Student: A glutamate sits on one of this target's strands, close to a patch of leucine, isoleucine and valine. The protein is a HigB family toxin from a type II toxin-antitoxin system in Pseudanabaena, and the binder is a nanobody.

Target sequence: MNIIFSRKLENFYANHPKSKNLLRSWSKRIQNISPKHFVELREFFQQADQVGELTVFNIGSNYRLIAQIDYESQKIIIREVLPHKEYERSKWKKQ

Starting nanobody: EVQLVESGGGVVQPGGSLRLSCVASRIIYNLLLVAWYRQTPGNQRDWLATITGDGNTYYADSVKGRFTVSRDNAKNTVYLQMNSLRPEDTALYYCRDVLRRYWGQGTLVTVSS

Backbone model:
């Protein structure tokens, strides 16, 4: 699948260096698969969760990646990357 | 154990409004990715709305334009504002912490004339 807004991955691991190899591995795997729907996606990402039009990926145990997937166009749009255990109220305050 | 607590359900007439609230039982937990669902007897939970950590919002077509999801960072609370309520909106409403995969207990909304 084609990754849209891949710069969000780079911006995240610039501030979270331990996520870099995990996100690069995720990106490579995403680019090398062509699932037609969510059930097929889960064959590659067994922990993936579908929440309406969003898909949530586990990036190791400590990070989550939120995306929108257009299966027909084979596009995956990065929305957010979050630290699972260390997301702080300070991010909410900046909003 | 962390629990999610929904509140604000009740009985309203068609065309009425309600605001539901979702808060974690332990105040130190941030609600980073929250989705609202509803369930009628004998059916699966239907997704309604999602709010992300960056404040982006997403809605099911069935509620778009009538329901608004929001958050108050000072209170660590997520809201579902429901306007122009219809009898078919009668359901048990749940919030879900998507990152932690926790469900609330549900709050009942009844829309009847």

Tutor: That glutamate is E80, and the nanobody's CDR2 loop lies against it. Numbering runs sequentially along each chain, with no antibody scheme. Every structure and outcome here is a computed prediction, untested by experiment. Each candidate is compared with the working design, the best so far.

Student: What consequence does Y58F have for binding?

Tutor: None to speak of, in the prediction, so the starting design stays. In CDR2, phenylalanine rests against target E53 and L54 just as tyrosine does, suggesting that the hydroxyl adds little.

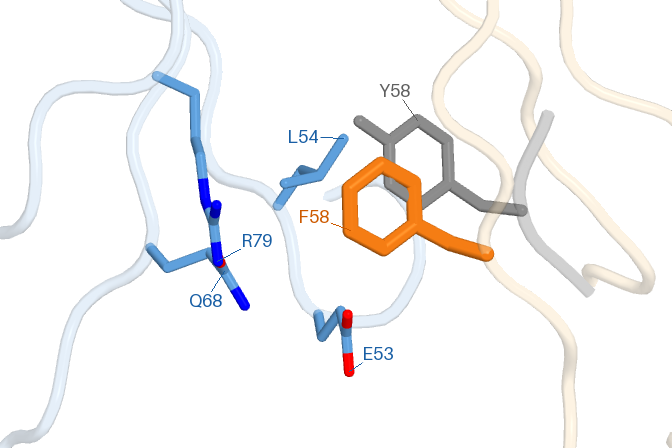
Y58F near target E53 and L54, with the old side chain gray, the new one orange and the target's residues blue. Throughout, dashed lines are the polar contacts of just the one model drawn; the text goes by what most predictions agree on, which may be fewer bonds.

Student: Does binding get worse or better with T52L+Y58F?

Tutor: Better, the prediction says, and this becomes the working design. In CDR2, T52 gives up a hydrogen bond to target E80, and leucine only grazes target L54, I66, R79 and E80. The pose shifts, with F58 still on target L54. Since Y58F alone changes little, the leucine probably matters, perhaps by suiting the partly nonpolar surroundings.

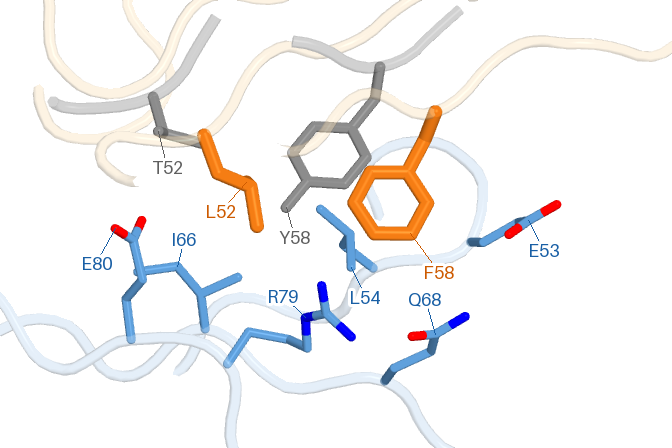
T52L+Y58F beside target L54, I66, R79 and E80.

Student: Claim: V98Y+R101S binds better than the working design. Agree or disagree?

Tutor: Disagree; it is predicted to bind far worse, with no reliable placement on the target. In the working design's CDR3, V98 touches target V51, while R101 forms a salt bridge with target D49 and a hydrogen bond to target N58. Tyrosine may be too bulky, and serine lacks arginine's reach and charge. Either could be responsible.

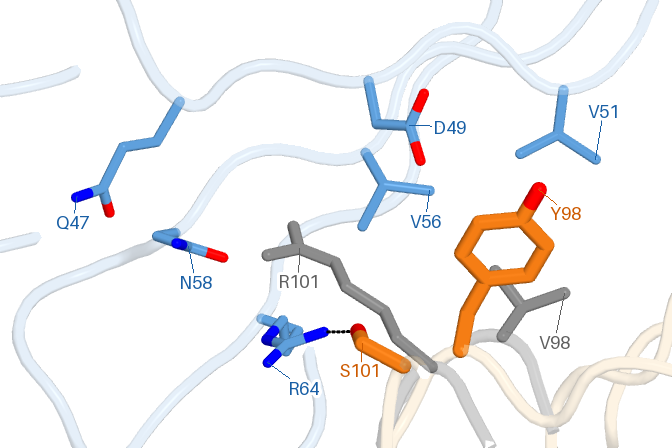
V98Y+R101S with target D49, V51 and N58.

Student: Is binding lost with V98Q+L99V?

Tutor: Yes, predicted binding declines. Q98 still meets target V51, but puts a polar group by a nonpolar one. Next door in CDR3, L99 lies against target R64 and L82; valine keeps L82, touches target H84 and makes a backbone hydrogen bond to R64. The shorter side chain may fit less snugly, though the contacts don't settle the cause.

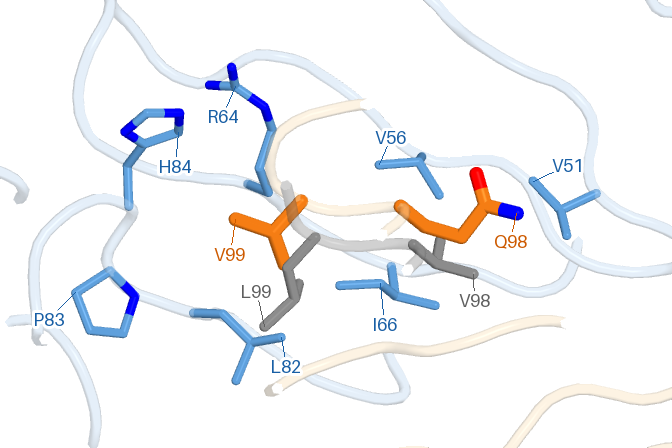
V98Q+L99V near target V51, R64, L82 and H84.

Student: What does I28V+R96S do to binding?

Tutor: It weakens binding in the model. In CDR1, valine reaches target W92, where I28 has no steady contact. But serine in CDR3 loses R96's salt bridge to target D49, and binder R101 loses its hydrogen bond to target N58. Those polar losses plausibly outweigh the new contact.

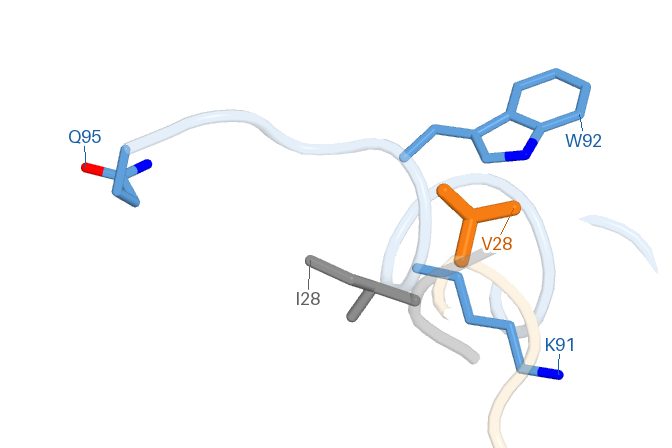
I28V near target K91, W92 and Q95.

Student: What consequence does R26H+F58G have?

Tutor: Predicted binding becomes weaker. Neither arginine nor histidine at CDR1 position 26 holds a steady contact, whereas glycine removes the ring covering target L54. The pose shifts, binder L52 moves onto L54, and binder G53 loses its backbone hydrogen bond to target E80. The missing ring is the likelier cause.

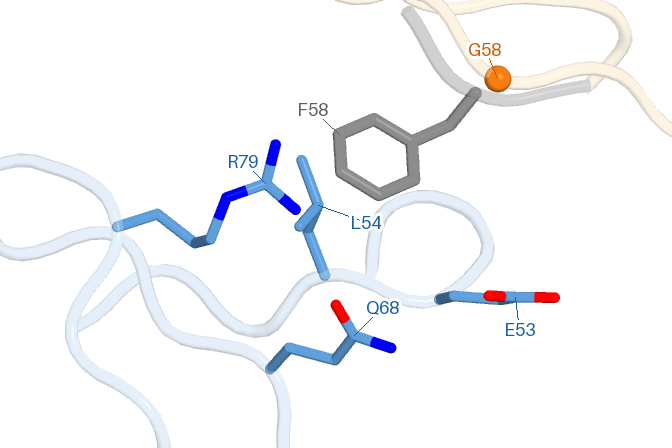
F58G beside target E53 and L54.

Student: Is F58P+V98P worse or better?

Tutor: Far worse, most likely; the model cannot place it with confidence. The swaps replace side chains that sit against target L54 and V51. Proline also restricts the backbone and lacks an amide hydrogen, so either could distort the binding surface.

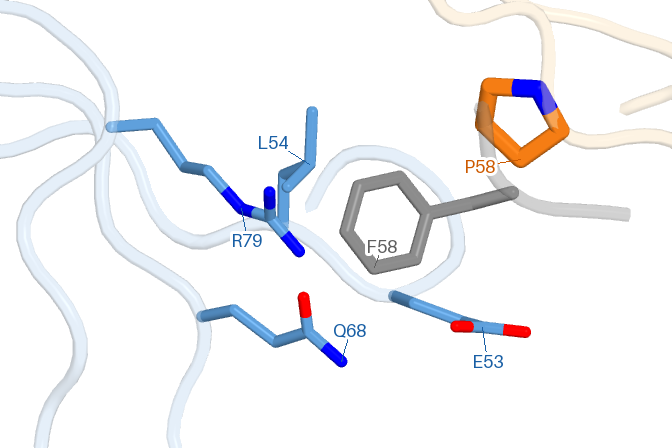
F58P with target E53, L54, Q68 and R79.

Student: Claim: D54Y is a better binder. Agree or disagree?

Tutor: Disagree; it's predicted to be about equal, and isn't kept. Binder D54 in CDR2 makes a backbone hydrogen bond to target E80, while bringing its own negative charge close. Tyrosine keeps the bond, removes that charge and leans on target E80 and L82. The contacts don't explain why this brings no gain.

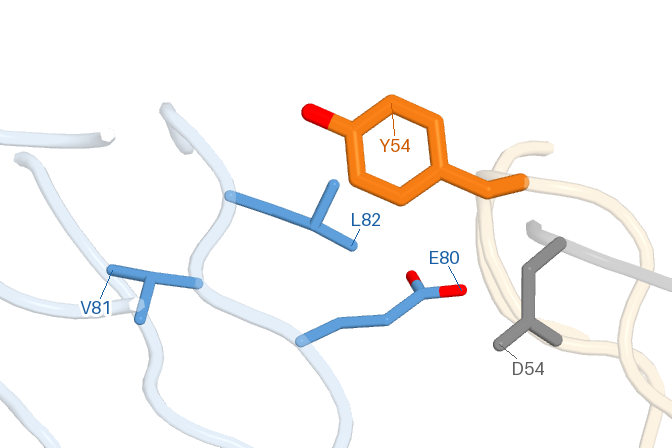
D54Y next to target E80 and L82.

Student: Is binding lost with I28S+G53V?

Tutor: No, the prediction shows a gain, and both swaps carry forward. Position 28 has no steady contact before or after. In CDR2, valine preserves G53's backbone hydrogen bond to target E80 and adds side-chain contact with E80 and target L82. That added packing is a plausible explanation, though neither swap is tried alone.

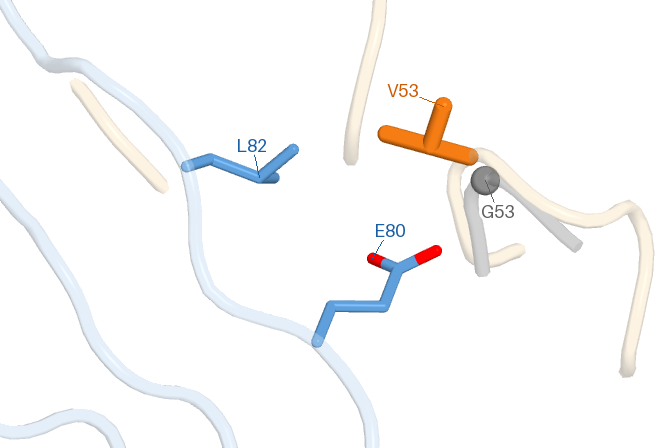
G53V against target E80 and L82.

Student: What does S28A do to binding?

Tutor: Nothing notable; predicted binding holds steady, and serine stays. Alanine just brushes target S90, where serine has no lasting contact. This position seems peripheral.

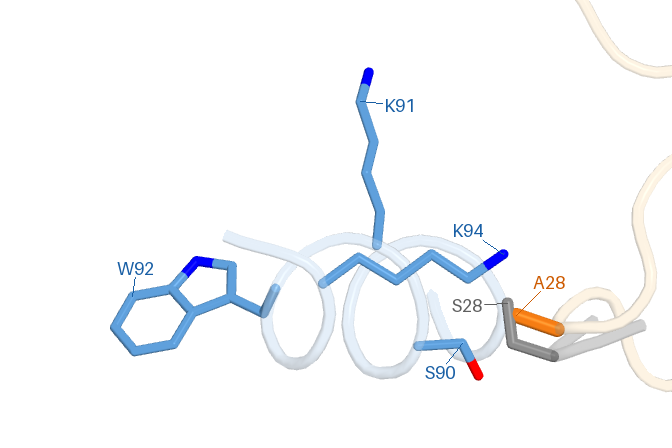
S28A near target S90, K91 and W92.

Student: What consequence does L31Y have?

Tutor: Binding is predicted to become stronger, making this the working design. Leucine at this CDR1 position has no steady partner in the current pose, while tyrosine settles against target P83. Aromatic rings often stack well on proline, which may account for the gain.

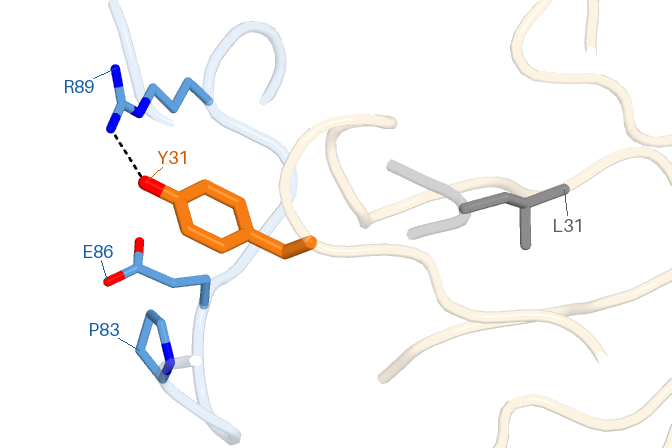
L31Y near target P83, E86 and R89, with the old binder laid onto the new pose.

Student: Does L52N+L99G make binding worse or better?

Tutor: Far worse, by the prediction, which finds no dependable arrangement. Binder L52 now rests against target R79 and E80, and binder L99 against target R64, I66 and L82. Asparagine makes one position polar and glycine empties the other, probably stripping nonpolar contact from CDR2 and CDR3 at once.

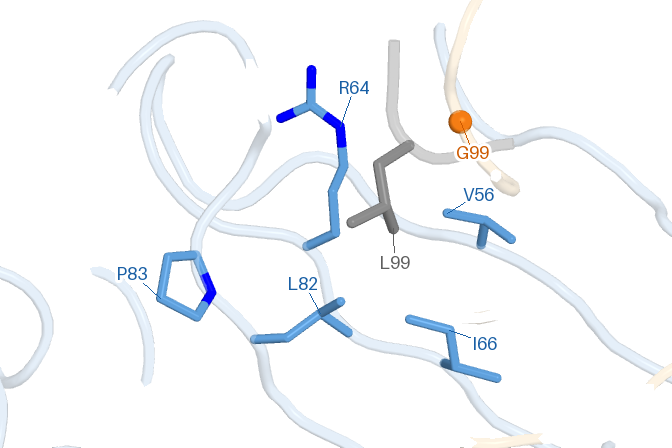
L99G beside target R64, I66 and L82.

Student: Claim: R96E+R101W improves on the working design. Agree or disagree?

Tutor: Disagree; modelled binding is far worse. Both arginines form salt bridges with target D49, and R101 also hydrogen-bonds to target N58 and the backbone of target Q47. The pose shifts, and neither replacement finds a steady contact. Glutamate would tend to repel D49, and tryptophan offers it no countercharge.

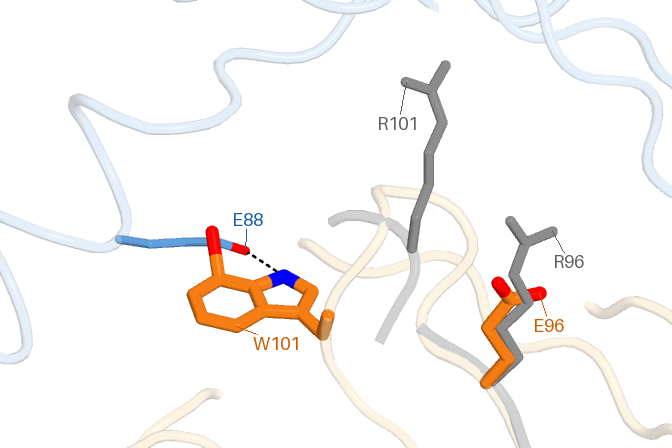
R96E+R101W with target E88, the old binder laid onto the new pose.

Student: Is binding lost with N30G+L52P?

Tutor: Yes, predicted binding falls steeply. CDR1 position 30 trades a faint touch on target L82 for one on target Y87. Proline only skims target L54 and E80, losing leucine's fuller contact with R79 and E80. As the pose shifts, binder V53 leaves target L82 and binder D54 loses its backbone bond to E80. Proline may be bending CDR2 out of shape, though the glycine could contribute.

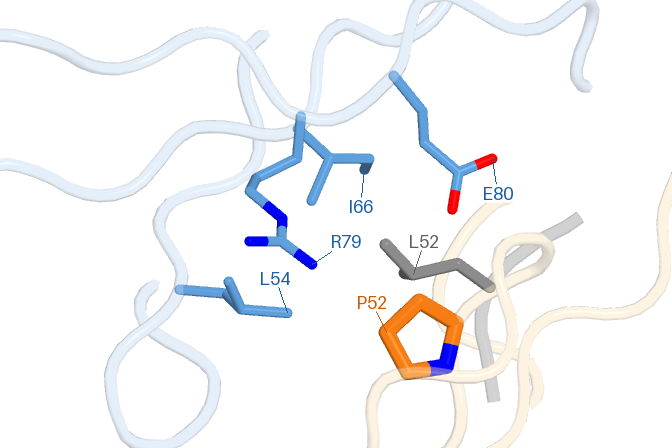
L52P near target L54, I66, R79 and E80.

Student: What does R26T+R96I do to binding?

Tutor: It greatly weakens predicted binding. Threonine gives up only R26's slight contact with target Y87 and E88, but isoleucine loses the salt bridge to target D49. Binder L99 also loses its backbone bond to target R64, and binder R101 its bonds to target Q47 and N58. R96 may help hold the rest of CDR3 in position.

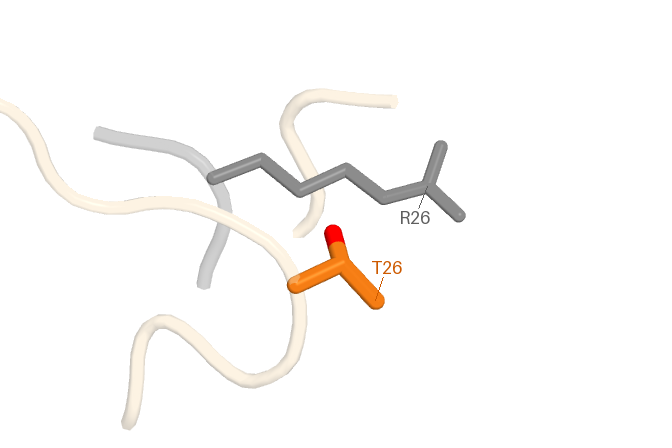
R26T, with the old binder laid onto the new pose and no target residue close enough to draw.

Student: What consequence does Y31L+D54Y have?

Tutor: Binding becomes weaker in the prediction. Leucine loses the contact with target P83. Y54 keeps the backbone bond to target E80 and adds a hydrogen bond to target Y87, but the pose shifts and binder L99 loses its bond to target R64. Given the earlier single swaps, removing Y31 is the likelier cause.

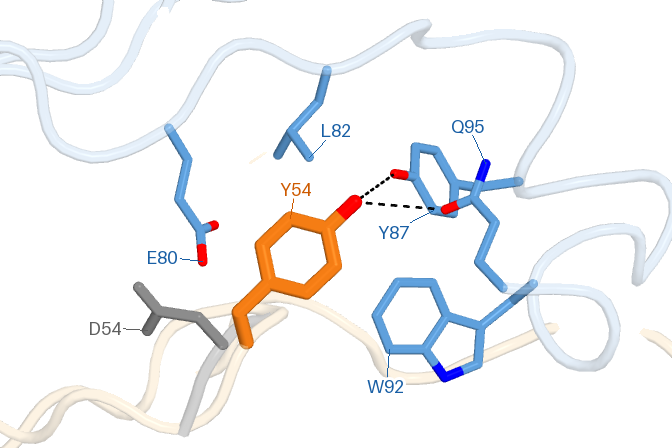
D54Y near target E80, L82 and Y87.

Student: Does binding get worse or better with L33V+D54S?

Tutor: Better, most likely, and both swaps join the working design. In CDR1, valine keeps L33's contact with target I66, which binder L52 now reaches too. Serine retains the backbone bond to target E80 and replaces the like charge with a further hydrogen bond. Charge removal alone may not explain it, since D54Y gives no gain; serine's bond or the closer fit around I66 could.

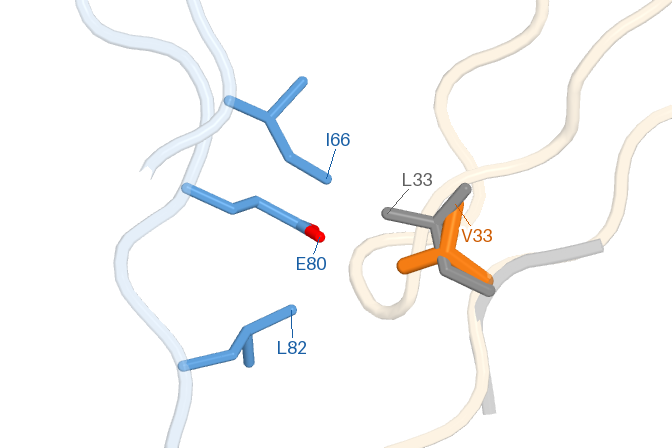
L33V beside target I66, E80 and L82.

Student: Claim: Y31F+A35I is a better binder. Agree or disagree?

Tutor: Disagree; it is predicted to bind far worse. Phenylalanine fails to hold Y31's contact with target P83. Also in CDR1, isoleucine presses against target V51, which A35 only grazes. The pose shifts: binder V98 moves from target V51 to V56, and binder V53 leaves target L82. Crowding by isoleucine is plausible, but the lost hydroxyl may matter too.

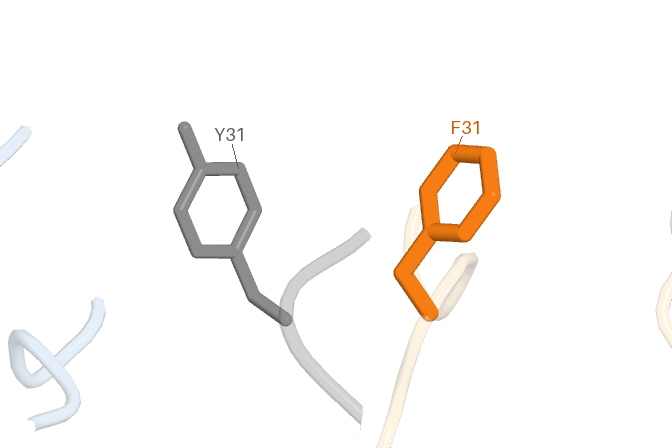
Y31F, with the old binder laid onto the new pose and no target residue near enough to show.

Student: Which design comes out best overall?

Tutor: The one carrying I28S+L31Y+L33V+T52L+G53V+D54S+Y58F. It is predicted to bind far better than the start, with a confidently modelled interface.

Final nanobody: EVQLVESGGGVVQPGGSLRLSCVASRISYNYLVVAWYRQTPGNQRDWLATILVSGNTFYADSVKGRFTVSRDNAKNTVYLQMNSLRPEDTALYYCRDVLRRYWGQGTLVTVSS

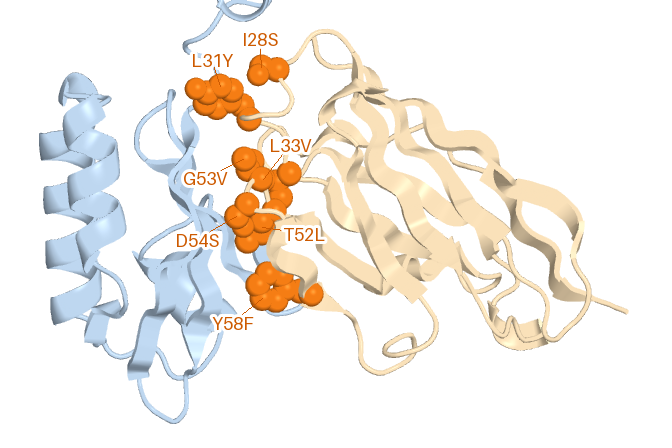
The whole final complex, with the target pale blue, the binder pale orange and side chains that differ from the start as orange spheres.

Student: So what does this target want from a binder?

Tutor: The predictions favor positive charge facing target D49, supplied by binder R96 and R101. At target E80 they favor backbone hydrogen bonds from binder positions 53 and 54, with a small polar serine at 54 in the best design.

Between and around those anchors, they favor nonpolar side chains of fitting size: binder V33, L52 and L99 at target I66, V53 and L99 at target L82, and V98 and framework W47 at target V51. Rings suit the edges, with binder F58 on target L54 and Y31 on target P83.

They disfavor candidates that replace either of those arginines, put proline at binder 52, 58 or 98, cut 58 or 99 down to glycine, or add bulk at 35 or 98. Those warnings all come from paired swaps, so the share of each is uncertain.